Side-chain changes in a minibinder against a DUF1934 domain-containing protein

The target is a DUF1934 domain-containing protein.

Target sequence: MDLSTGVPVSIQLKTIVQQGNEQKDFFFDLEGQLVKMGDTLYIRYKEELLEDTEPTPVTIKIEPDGHVQLIRAGELRMRLRFGYQEKLDTSYRTPYGLLQISTFTHNLRVSLKDQPMSGKILVDYDLYSQTERIGEYHLELEFTA

Starting binder sequence: SKFWSKDENSPYSPKGFERIINDEYPYPDGTPDLNSIDDVKLFLKILKRRRKKQGIYFFAYALPIYNKLQKKLKELQ

All structures and effects on binding described here are computed predictions, not measurements.

With F3E, I20R and P32Y in place, the binder is predicted to engage the target worse than the starting design, which remains the baseline. Binder positions 3 and 32 lie in loops and position 20 in the first helix. Neither design has a reliably modelled placement on the target, so contacts cannot explain the difference.

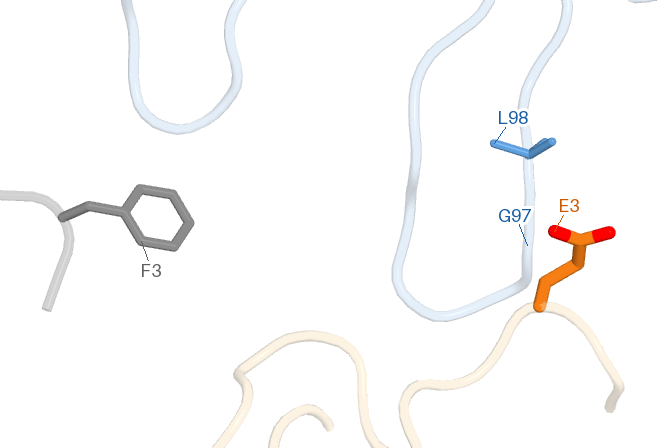
F3E near target G97 and L98, with the earlier binder overlaid on the new pose, the old side chain gray, the new one orange and target residues blue. These views use one predicted model apiece and draw its polar contacts as dashes; the discussion ignores those that don't recur across predictions.

Relative to the baseline, Y25F makes the predicted interaction weaker and is dropped. It removes only a hydroxyl from a binder loop residue, but with the binding mode still uncertain, no partner can be assigned to that group.

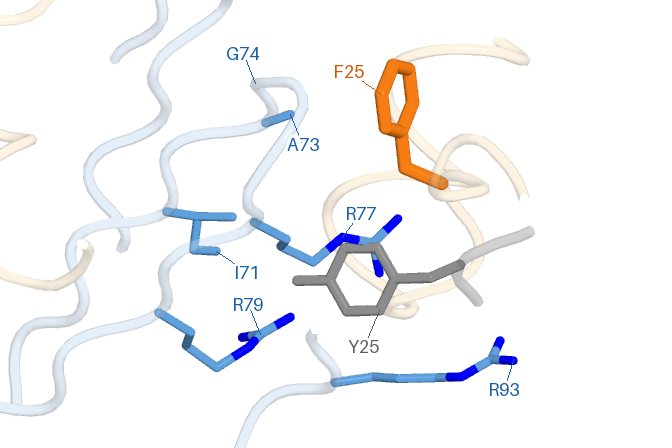
Y25F with target A73, R77, R79 and R93.

The candidate carrying Y12R, L34F and Y61F shows reduced binding in the model and is set aside. It puts a positive charge and an aromatic ring at binder loop positions and takes a hydroxyl from the third helix. Where these groups would meet the target is unresolved.

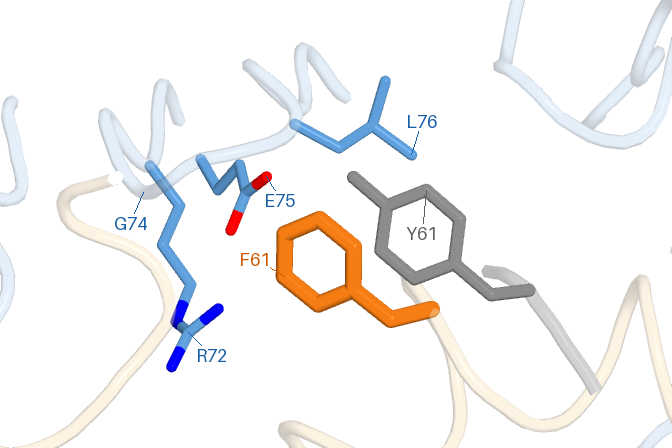
Y61F near target R72, E75 and L76, with the earlier binder overlaid on the new pose.

For L34M, G55S and Y61R together, computed binding goes down, and the starting design stays. Two loop changes accompany the exchange of a ring for a positive charge in the binder's third helix. Again there is no dependable complex from which to read a cause.

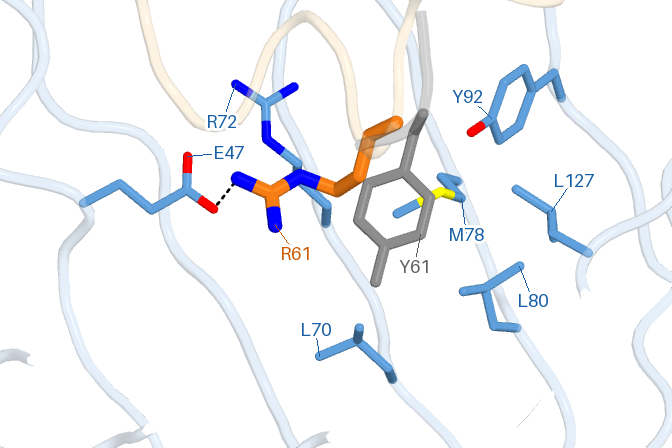
Y61R with target E47, R72, M78 and Y92.

If A62D is introduced into the binder's third helix, binding is predicted to improve greatly. The alanine version has no settled placement, whereas D62 forms a salt bridge with target R72 and both hydrogen-bonds to and rests against target Y92. A carboxylate can satisfy an arginine and a tyrosine hydroxyl at once, as a methyl group cannot, and this probably anchors the helix. The candidate becomes the baseline.

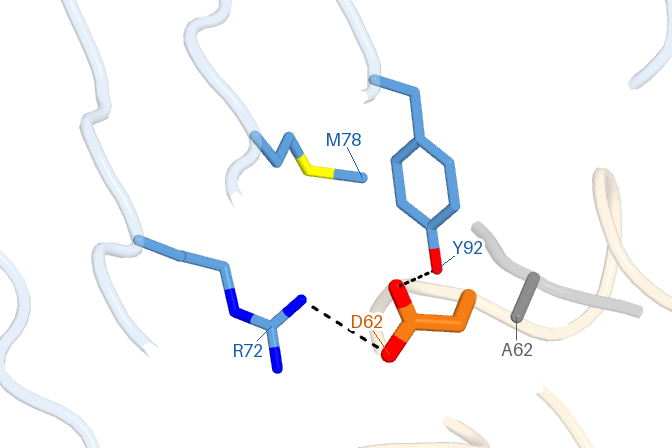
A62D with target R72, M78 and Y92.

Should the binder also carry Y25D, A60H and P64S, its predicted affinity falls sharply. In the baseline, loop residue Y25 lies against target R77, while in the third helix A60 touches target F26 and P64 meets target Q19, I134 and Y137. The candidate loses its defined placement and is discarded. Histidine may crowd a space suited to alanine, and serine offers less nonpolar surface than proline, but the three effects cannot be separated.

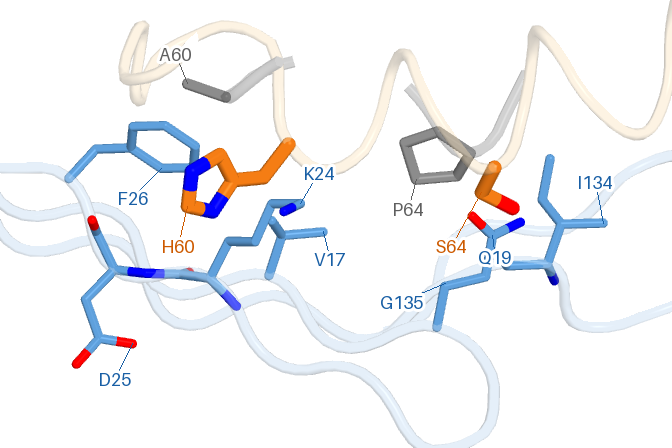
A60H and P64S, overlaid on the earlier pose, near target Q19, F26 and I134.

With I20V, I21L and I65L in place, the target is engaged far worse in the model than by the baseline. In the binder's first helix, I20 contacts target P57 and A73 and makes a backbone hydrogen bond to target R79, while I21 meets target M37 and Y42. Third-helix I65 touches target Y92. The replacements are all hydrophobic, yet the complex becomes uncertain, suggesting that shape matters at one or more of these sites. None is kept.

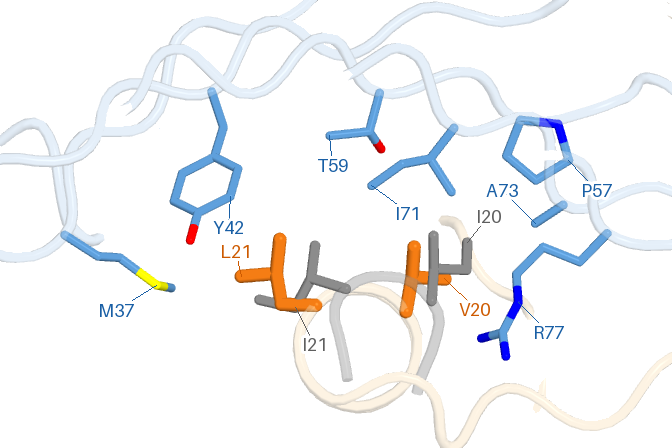
I20V and I21L with target M37, Y42, P57 and A73.

Compared with the baseline, I46Y makes the predicted interaction neither clearly stronger nor weaker. The isoleucine, in the binder's second helix, touches target E75, L76, T94 and Y96. Tyrosine trades target L76 for P95 and adds a hydrogen bond to target E75. The site appears to accommodate a larger, more polar residue without rewarding it, and isoleucine stays.

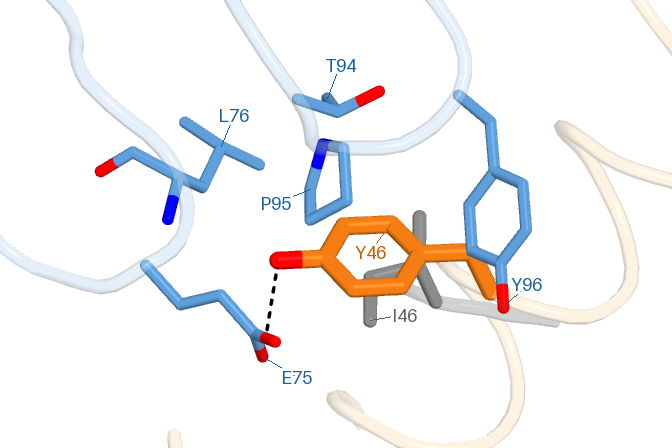
I46Y with target E75, L76, T94, P95 and Y96.

The Y61D candidate shows greatly reduced binding in the prediction and is rejected. Binder Y61, in the third helix, lies against target R72 and makes a backbone hydrogen bond to target Y137. With aspartate there, no reliable complex emerges. Although an acid is favored next door at position 62, this position seems to need the ring's broad packing surface, and a nearby arginine is not reason enough to add negative charge.

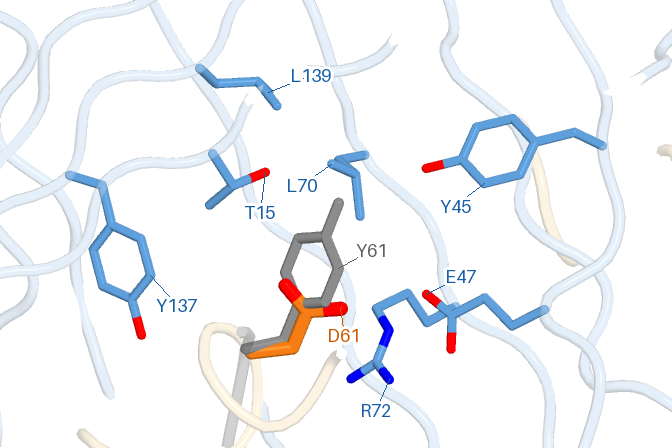
Y61D, overlaid on the earlier pose, near target T15, E47, R72 and Y137.

With Y12F, F59E and K68F, computed binding goes up, and all three enter the baseline. Binder loop residue 12 gives up a hydrogen bond to the backbone of target P55 and packs against that proline instead, keeping its contacts with target K46 and P57. In the third helix, E59 still touches target F26 and adds a salt bridge to target K24. Binder F68 covers target S129, E132 and I134 as the lysine did, while binder K72 takes over the salt bridge to E132. These changes plausibly outweigh a new approach of binder E75 to the like-charged target E132, though no single mutation can be credited.

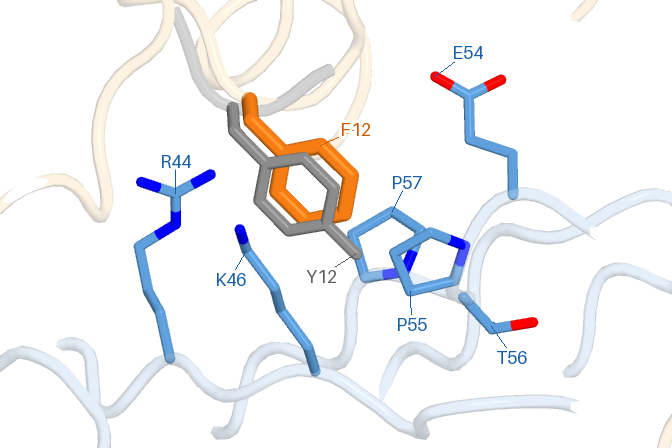
Y12F with target K46, P55 and P57.

If W4F, T31I and L42M are introduced, binding is expected to improve. Binder loop residue W4 touches target Q33 and R44 and hydrogen-bonds to the former, whereas F4 lies against target S4. At loop position 31, threonine only grazes target L98 and Q100, while isoleucine packs against both. Second-helix M42 keeps the leucine's contact with target Y96, and binder K2 gains a backbone hydrogen bond to target K46. Fuller nonpolar contact at position 31 may contribute, but it is not tested alone. All three are carried forward.

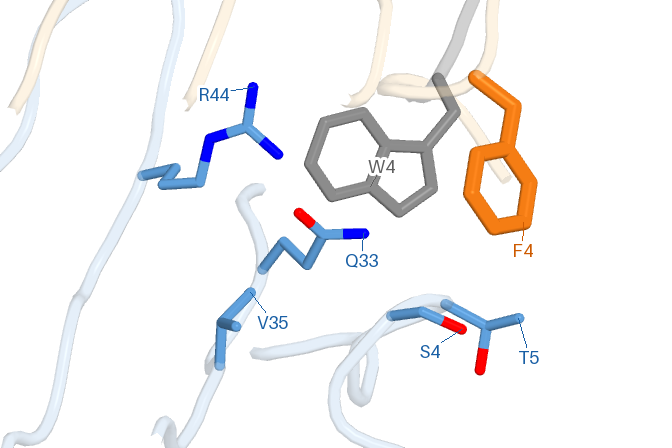
W4F with target S4, Q33 and R44.

Should the binder carry L47N in its second helix, its modelled affinity drops steeply. Leucine sits against target L76 and Y92, but asparagine finds no lasting partner. The binder shifts, gaining some contacts while losing others, including the backbone hydrogen bond from its I20 to target R79. A polar amide is probably a poor match for this hydrophobic patch, and leucine is retained.

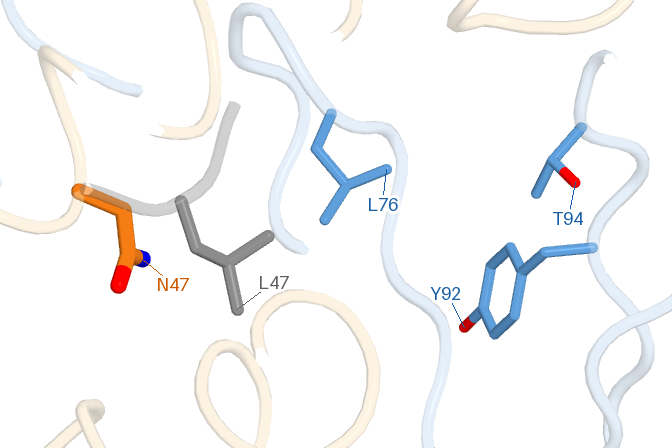
L47N with target L76, Y92 and T94.

With F17V in the first helix, the binder is predicted to engage the target less well than the baseline does. Phenylalanine reaches target Y42 and R44, but the shorter valine reaches only R44. Elsewhere, binder D23 gains salt bridges to target R77 and R93, while binder K2 loses its hydrogen bond and binder R49 its salt bridge. Lost aromatic packing is a likely cause, and F17 stays.

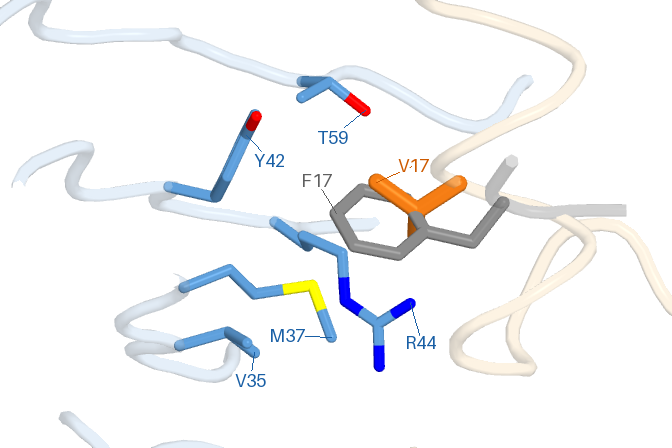
F17V with target V35, Y42 and R44.

Relative to the baseline, F12Y, Y25S and Y57H leave the predicted interaction about as strong. In the binder's loops, Y12 keeps target K46 and P57 but not P55, and S25 only brushes target R77 and R93, where tyrosine packed. Third-helix H57 preserves the tyrosine's contacts with target F28 and E47. New backbone hydrogen bonds from binder F3 and I21 may offset the lost packing. The baseline is unchanged.

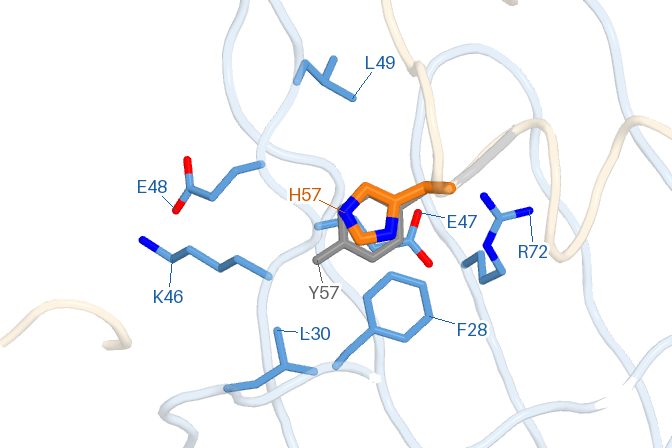
Y57H with target F28 and E47.

For P32Y, R49K and R50V, computed binding stays roughly level. Binder loop residue P32 touches target Y96 and G97, whereas Y32 meets target G97 and L98, hydrogen-bonds to T94 and pairs backbone to backbone with L98. In the second helix, both arginines' salt bridges to target E75 disappear. Binder K49 has no consistent partner, although V50 still touches target E75 and L76. Gains in the loop may balance losses in the helix, and the mutations are not adopted.

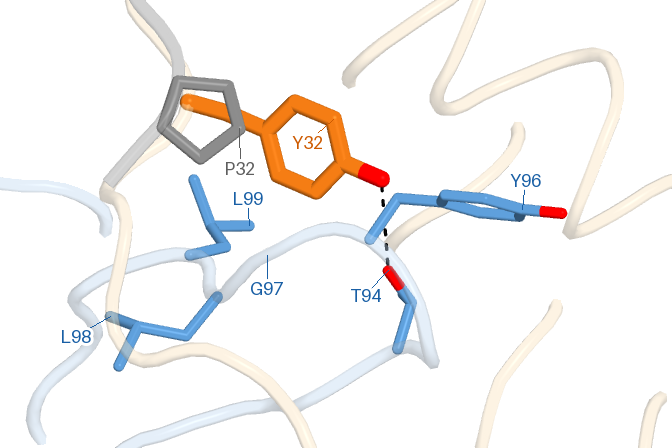
P32Y with target T94, Y96, G97 and L98.

If L47F is introduced into the binder's second helix, binding is predicted to weaken. The ring contacts target L76 and Y92 as leucine does, but binder D62 no longer packs against that tyrosine, and binder K72 loses its salt bridge to target E132. Together with the larger loss from asparagine, this suggests a site that selects for size as well as hydrophobicity. Leucine stays.

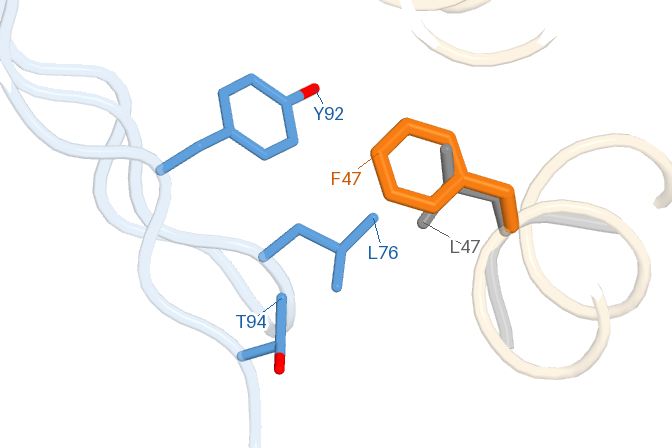
L47F with target L76, Y92 and T94.

The best design in the series carries W4F, Y12F, T31I, L42M, F59E, A62D and K68F. It has a confidently modelled interface and is predicted to bind far better than the starting design.

Final binder sequence: SKFFSKDENSPFSPKGFERIINDEYPYPDGIPDLNSIDDVKMFLKILKRRRKKQGIYFEAYDLPIYNFLQKKLKELQ

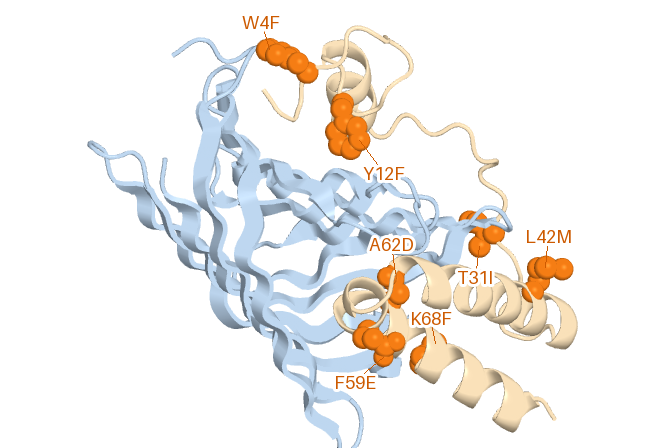
The final complex, with the target pale blue, the binder pale orange and the side chains that differ from the start as orange spheres.

Most clearly, the predictions favor a binder that complements the region around target R72, L76 and Y92. That means aspartate at binder position 62 for the salt bridge and hydrogen bond, tyrosine at 61 for packing, and a medium-sized aliphatic residue, leucine, at 47. Phenylalanine at binder position 17 is also favored, apparently because it reaches target Y42.

Evidence from grouped mutations is less specific. It supports keeping the binder's isoleucines at 20, 21 and 65 and its compact A60 and P64, and taking F12, E59 and F68 as one set and F4, I31 and M42 as another. The salt bridge from E59 is absent in the final model, so it should not be relied on. Binder position 46 accepts tyrosine, and positions 32, 49, 50 and 57 tolerate the combinations tried.

The predictions argue against an acid at binder position 61, a polar or bulkier residue at 47, and a small side chain at 17. They also caution against assuming that an added hydrogen bond improves binding, or that exchanges between similar hydrophobic residues are harmless.